Biochemist: The target is a bacterial amidase from the nicotinamidase family.

Its sequence is: MKNKLIIVIDMLNGFAKFGPLASENVNKIIPGIYKKLSRGDDVIFIADAHSEEDLEMQIYPLHCAINSQEAEIVEELQEFVNSDNLYYKNTTNAFWELLQKRDSKNNSHIFEKYDQFELMGCCTDICVLQLALSMRTYFNKISMNKDIVVDSSLVATFDSPNHNAKEFHDFALKVMQQAGIKII

The starting minibinder is: SDLDKTVATLREIIALAERNPRADSAGARREMERLVRRLHRYDSSGDAEPVGIWAELFFDTGRPIIHRLLLRWARGALERAQARRAAERARAQ

In silico complex, binder last:
Amino acid sequence: MKNKLIIVIDMLNGFAKFGPLASENVNKIIPGIYKKLSRGDDVIFIADAHSEEDLEMQIYPLHCAINSQEAEIVEELQEFVNSDNLYYKNTTNAFWELLQKRDSKNNSHIFEKYDQFELMGCCTDICVLQLALSMRTYFNKISMNKDIVVDSSLVATFDSPNHNAKEFHDFALKVMQQAGIKII
Amino acid sequence: SDLDKTVATLREIIALAERNPRADSAGARREMERLVRRLHRYDSSGDAEPVGIWAELFFDTGRPIIHRLLLRWARGALERAQARRAAERARAQ
Repeated sequence: MKNKLIIVIDMLNGFAKFGPLASENVNKIIPGIYKKLSRGDDVIFIADAHSEEDLEMQIYPLHCAINSQEAEIVEELQEFVNSDNLYYKNTTNAFWELLQKRDSKNNSHIFEKYDQFELMGCCTDICVLQLALSMRTYFNKISMNKDIVVDSSLVATFDSPNHNAKEFHDFALKVMQQAGIKII
Repeated sequence: SDLDKTVATLREIIALAERNPRADSAGARREMERLVRRLHRYDSSGDAEPVGIWAELFFDTGRPIIHRLLLRWARGALERAQARRAAERARAQ
């Protein structure tokens, strides 16, 4: 029997609804994510939480500021969020936060507890890609034969003058697949 | 036009959802599936694609929160489709 964990990355108002980094591409994957979460698998949520002093704000406008509406999980997914399954990050890579996570009851690490990890959310070529590759290489280094899965319809990235969403999305999926992440 | 048909189909989806707040009619489910297929056929922009997902979830579960989400998303898509149609008509003049 395979225990599965869903990791929902940055499905925040600041990426889906409003703010300088909001994208309709991200908004459009919300219903599919809702459908996946309704199946009842265990789930955690990763949320950007920034201050003006964060080094990443040298290359991004301030977004998802701590205690702002941008930093909130989108309303559609709130019913799946609780005090135990919401994790904050102030970088694009949640791996560092997840590496510290242990089950409070038995002190087992979250990566040990599950056989399969399905990553979804945004952005395909940034936070999703970085976490996927970090987890894959970590599992390989410590000889943990765990599955990492990404459903291509449940990840999205943004369009800008220097960033074509489809091109970067498709390339990021290819990079993940080459690294041994299962793309579906 | 395909945009006119998109607008009309979204109106039909909204009306059907309003008449069926409990998702307990097999006939309503079949009609919604038909409307969603028609929407997909004519909505070349893909902007309304999420409406079909909410519609499926609504008829699968009957949950009031999903009914509200279906209506909110369908009304938003209708408003955006109407705005696109108005913009096209203005450019054609």

Structural biologist: Every structure and every verdict on binding here comes from prediction, not measurement.

Biochemist: What does the first step, P50→V + E56→Y in the binder's third helix, do?

Structural biologist: It is predicted to be deleterious. P50 rests against the target's K28 and P31, while valine keeps only P31. E56 forms a salt bridge with target K35, and the uncharged tyrosine finds no lasting partner. Either loss could matter. The starting design remains the baseline.

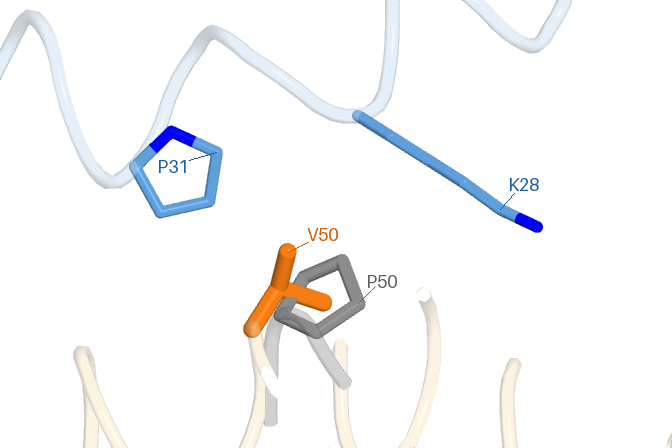
The binder's P50→V beside target K28 and P31, with the old side chain gray, the new one orange and target residues blue. Throughout, dashed lines are the polar contacts of just the one model drawn; some don't hold up in repeat predictions, and the text doesn't count them.

Biochemist: What about P50→A + L69→F?

Structural biologist: That pair is expected to help greatly, and it becomes the baseline. Alanine keeps target P31 but gives up K28. In helix 4, phenylalanine lies against target E76 as leucine does, and the binder's R80 gains a salt bridge to target E24. The broader ring may fit better, or removing proline may let helix 3 settle, but the swaps can't be credited separately.

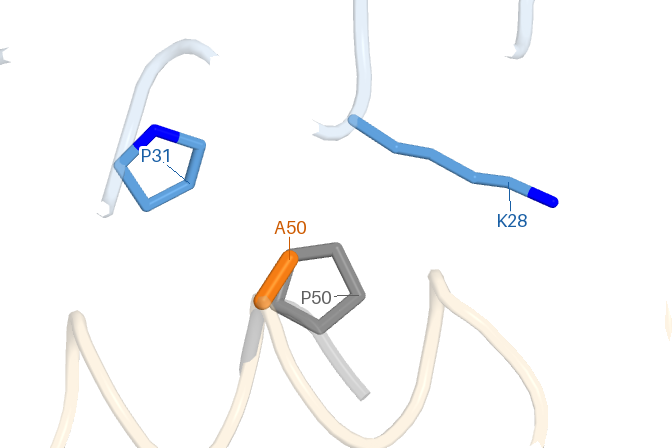
The binder's P50→A with target K28 and P31.

Biochemist: How does R63→A fare on that baseline?

Structural biologist: It is predicted to destabilize the complex, so arginine stays. From a binder loop, R63 hydrogen-bonds to target Y34 and pairs with the carboxylate of target E79. Alanine can do neither, and the bridge from binder R80 to target E24 also disappears. With only one swap, the cost traces to removing this side chain.

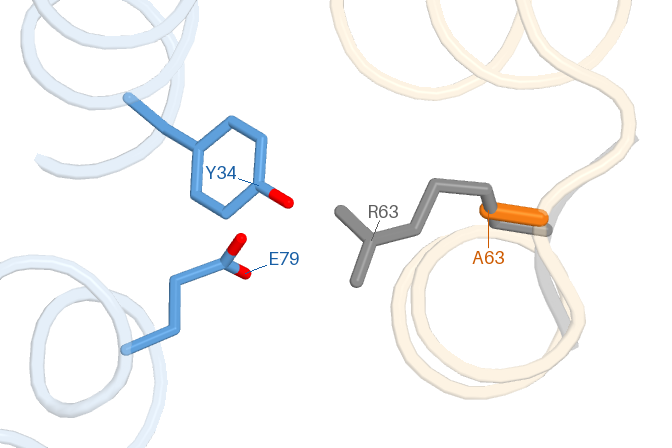
The binder's R63→A with target Y34 and E79.

Biochemist: And L57→Q + R63→H?

Structural biologist: This step is predicted to be strongly deleterious and is dropped. In helix 3, glutamine still meets the target's Y34 and K35, though a polar amide probably suits that ring and lysine's hydrocarbon stem less than leucine does. Histidine, shorter than arginine and mostly uncharged, loses the loop's links to target Y34 and E79.

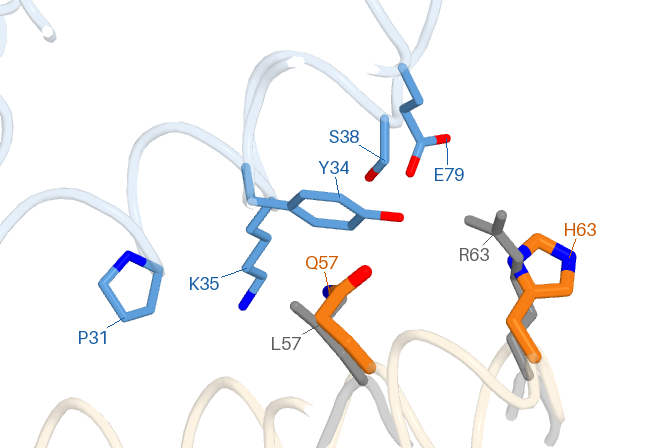
The binder's L57→Q + R63→H among target P31, Y34, K35, S38 and E79.

Biochemist: What happens with I66→L + F69→I in helix 4?

Structural biologist: They are expected to hurt badly, and the baseline holds. Each position keeps its target partner, Y34 for 66 and E76 for 69. Elsewhere, binder D47 loses its salt bridge to target K28, and binder I53 and L57 leave target K35. Binder W54 gains target I30, but binder R72 nears the similarly charged target K17. The new shapes may shift how both helices sit.

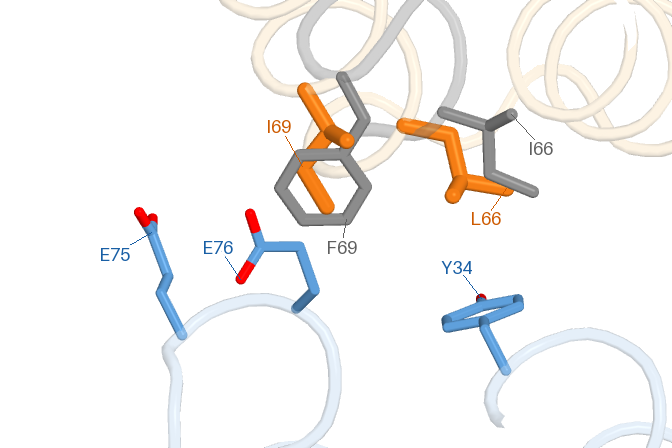
The binder's I66→L + F69→I with target Y34, E75 and E76.

Biochemist: What of I53→Y + W54→M, neighbors in helix 3?

Structural biologist: Together they are predicted to destabilize the complex severely, so neither is kept. In the baseline, I53 touches target P31 and K35, while W54 spans target P31, Y34 and E76. The variant can't be placed reliably on the target, leaving its contacts unknown. Losing the broad indole is a plausible cause, but so is fitting in tyrosine.

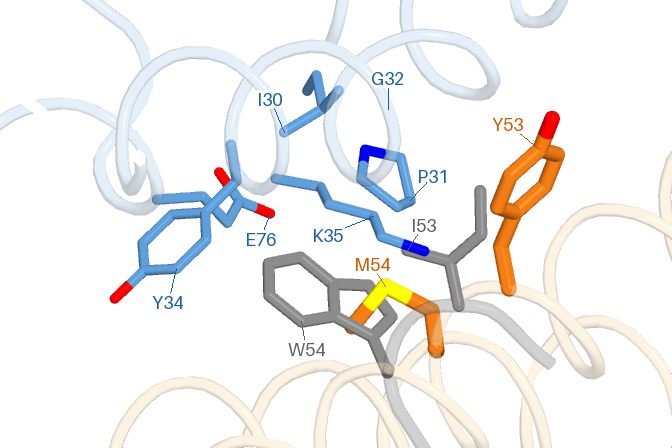
The binder's I53→Y + W54→M with target I30, P31, G32, Y34, K35 and E76.

Biochemist: How about G46→Q + W73→L?

Structural biologist: That is expected to hurt a great deal and isn't carried forward. Glutamine, in a loop, leans on target K28, which glycine only grazes. In helix 4, however, W73 covers the target's N27, K28, I30 and P31 and hydrogen-bonds to its E76, whereas leucine merely brushes P31. Losing the aromatic ring may be costly, as may losing glycine's flexibility.

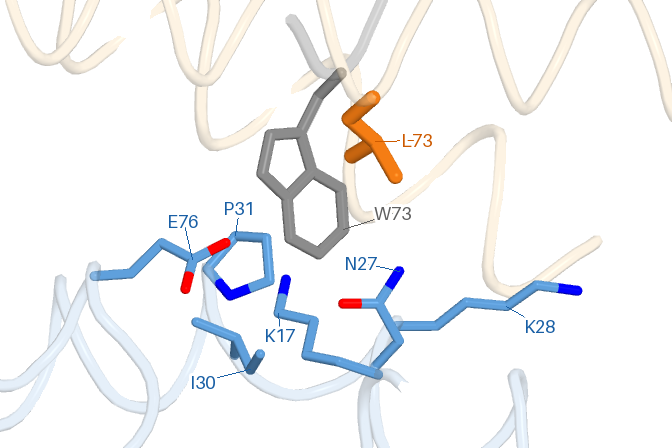
The binder's W73→L with target K17, N27, K28, I30, P31 and E76.

Biochemist: What is the prediction for I53→Y + R80→E?

Structural biologist: It is predicted to be highly deleterious, leaving the baseline unchanged. Tyrosine retains target P31 but lets go of K35. In helix 4, glutamate reverses the charge at 80 and forfeits the salt bridge to target E24. An acid is an unlikely partner for another acid, though tyrosine may share the blame.

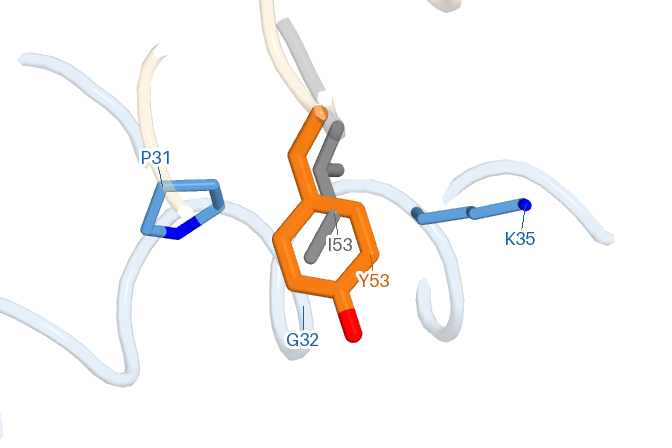
The binder's I53→Y with target P31, G32 and K35.

Biochemist: And A50→V + R63→K?

Structural biologist: This pair is predicted to be neutral, so A50 and R63 stay. Valine reaches target K28 as well as P31. Lysine loses the hydrogen bond to target Y34 and only skims E79. A gain may offset a loss, or keeping a positive charge in the loop may be enough.

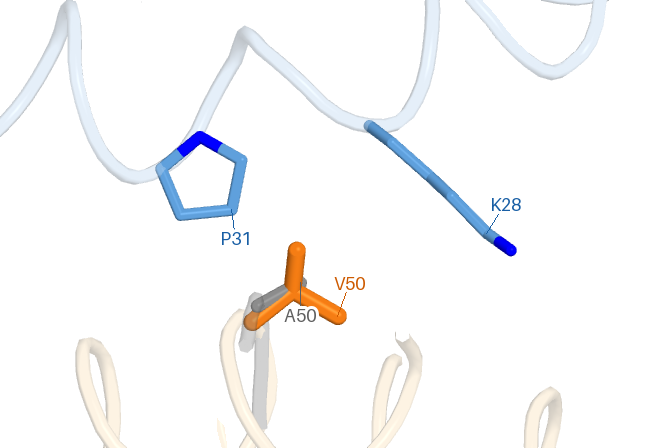
The binder's A50→V with target K28 and P31.

Biochemist: Where does I66→V + F69→M land?

Structural biologist: It is expected to hurt and is set aside. Valine still sits against target Y34, and methionine against target E76, but binder R80 loses its bridge to target E24. A flexible methionine might brace helix 4 less well than a rigid ring, although the local contacts don't show which swap is responsible.

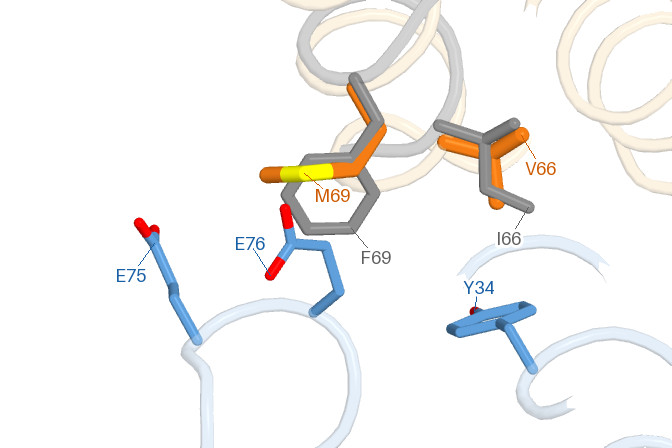
The binder's I66→V + F69→M with target Y34, E75 and E76.

Biochemist: What about A17→V + I66→V?

Structural biologist: That step is predicted to be beneficial, and both swaps join the baseline. Binder position 17, in helix 1, has no persistent target contact before or after, and position 66 keeps target Y34, so the contacts don't explain the gain. Since V66 also appears in the previous step, suspicion there falls on methionine, unless V17 is compensating here.

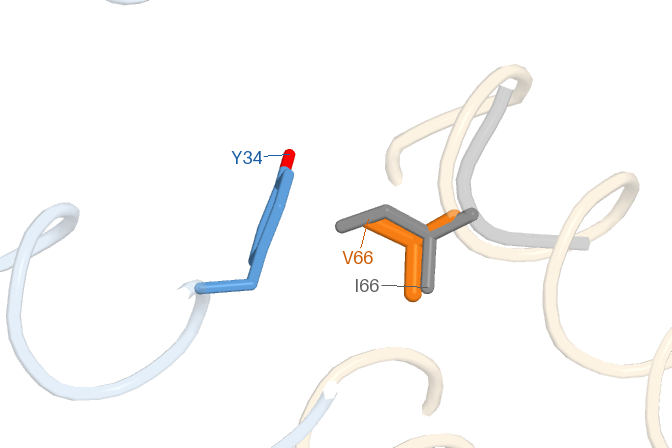
The binder's I66→V with target Y34.

Biochemist: What does W73→F do alone?

Structural biologist: It is predicted to stabilize the complex and gives the new baseline. Phenylalanine keeps only target K28, surrendering tryptophan's other contacts, including the hydrogen bond to target E76. Meanwhile binder A50 gains target K28 and binder W54 gains target I30, although binder R72 approaches the positive target K17. My inference is that the smaller ring lets its neighbors settle closer.

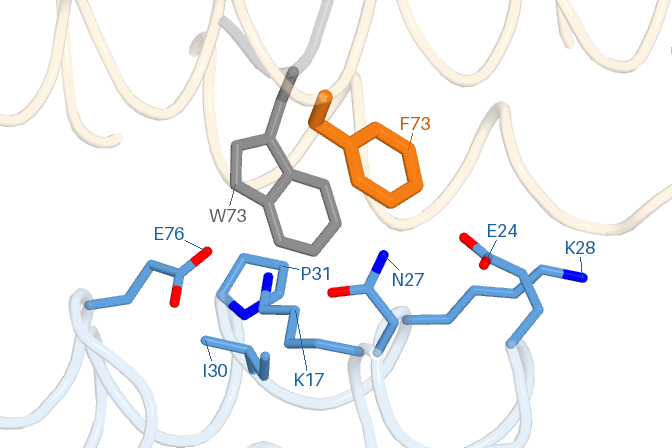
The binder's W73→F with target K17, E24, N27, K28, I30, P31 and E76.

Biochemist: How does A50→P + F73→Y compare with that?

Structural biologist: It is predicted to be deleterious, so A50 and F73 remain. Proline touches target P31 in addition to K28. Tyrosine trades target K28 for hydrogen bonds to target K17, N27 and E76. But binder S45 loses a backbone hydrogen bond to target K28, and binder I53 and W54 lose target G32 and I30, respectively. The added polar bonds apparently don't repay the lost fit.

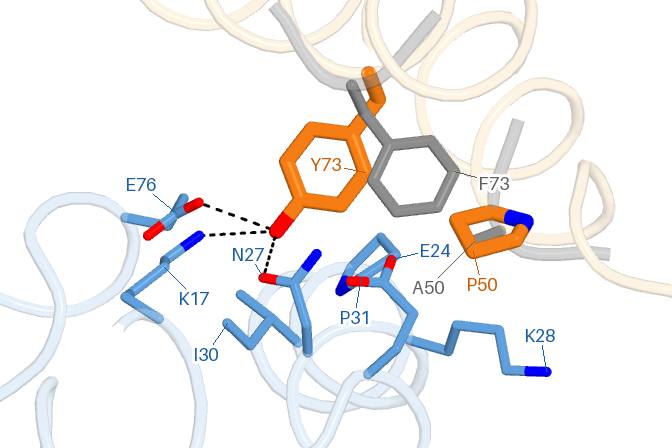
The binder's A50→P + F73→Y with target residues including K17, N27, K28, P31 and E76.

Biochemist: And R63→Y + R68→K?

Structural biologist: Those swaps are predicted to destabilize the complex, and neither is adopted. Lysine at 68, in helix 4, preserves the salt bridge to target E75. Tyrosine at 63 hardly reaches target Y34 and has no charge to offer E79, making the loop the likelier source of trouble.

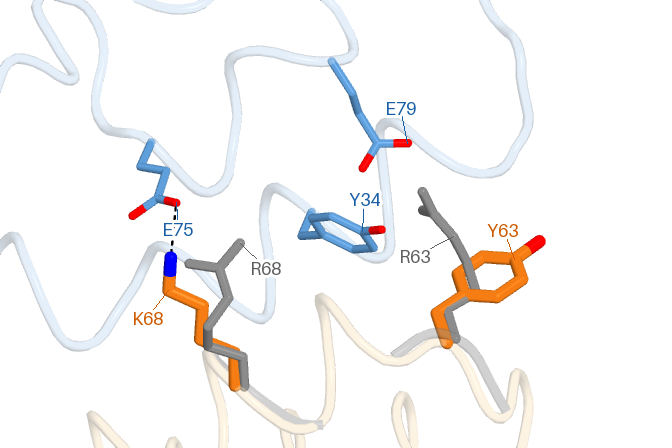
The binder's R63→Y + R68→K with target Y34, E75 and E79.

Biochemist: What comes of F73→R + R80→D?

Structural biologist: The pair is expected to hurt severely and is discarded. Arginine hydrogen-bonds to target N27, including its backbone, but gives up K28 and brings positive charge near target K17. Aspartate loses both the close contact and the salt bridge with target E24. Binder S45 and A50 also leave target K28, and binder W54 leaves target I30. Both new charges seem poorly matched to their surroundings.

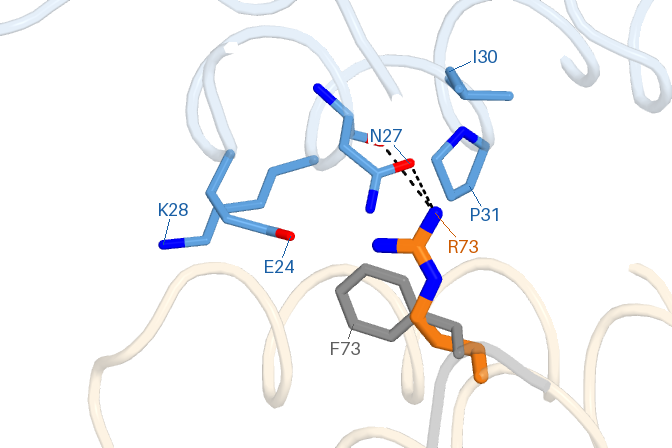
The binder's F73→R with target E24, N27, K28, I30 and P31.

Biochemist: Which design is best overall?

Structural biologist: The one carrying A17→V + P50→A + I66→V + L69→F + W73→F. Together these swaps are predicted to stabilize the complex greatly relative to the start, and the interface is modelled with confidence.

Its sequence is: SDLDKTVATLREIIALVERNPRADSAGARREMERLVRRLHRYDSSGDAEAVGIWAELFFDTGRPIVHRFLLRFARGALERAQARRAAERARAQ

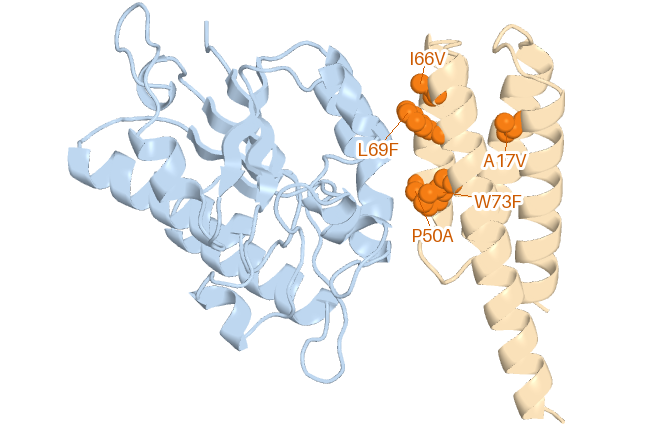
The whole final complex, with the target pale blue, the binder pale orange and side chains that differ from the start as orange spheres.

Biochemist: So what does this target want from a binder?

Structural biologist: The predictions favor a nonpolar face over the target's I30, P31 and Y34, supplied by binder I53, W54, L57 and V66. Beside it they favor a small alanine at 50 and phenylalanine at 73, both against target K28, and another phenylalanine at 69 against target E75 and E76. Of these, only F73 is supported by a swap made alone.

Around that face they favor complementary charges. Binder R63 pairs with target E79 and hydrogen-bonds to Y34, binder R80 meets target E24, and binder R68 and R72 engage the target's E75 and E76 patch. Binder D47 and E56 answer target K28 and K35.

They disfavor an uncharged residue at 63. With less certainty, since these swaps come in pairs, they also disfavor acids at 80, tyrosine at 53 or 56, methionine at 54, glutamine at 57, and nonaromatic residues at 69 or 73. At 73, a ring that lets its neighbors fit appears to matter more than extra hydrogen bonds.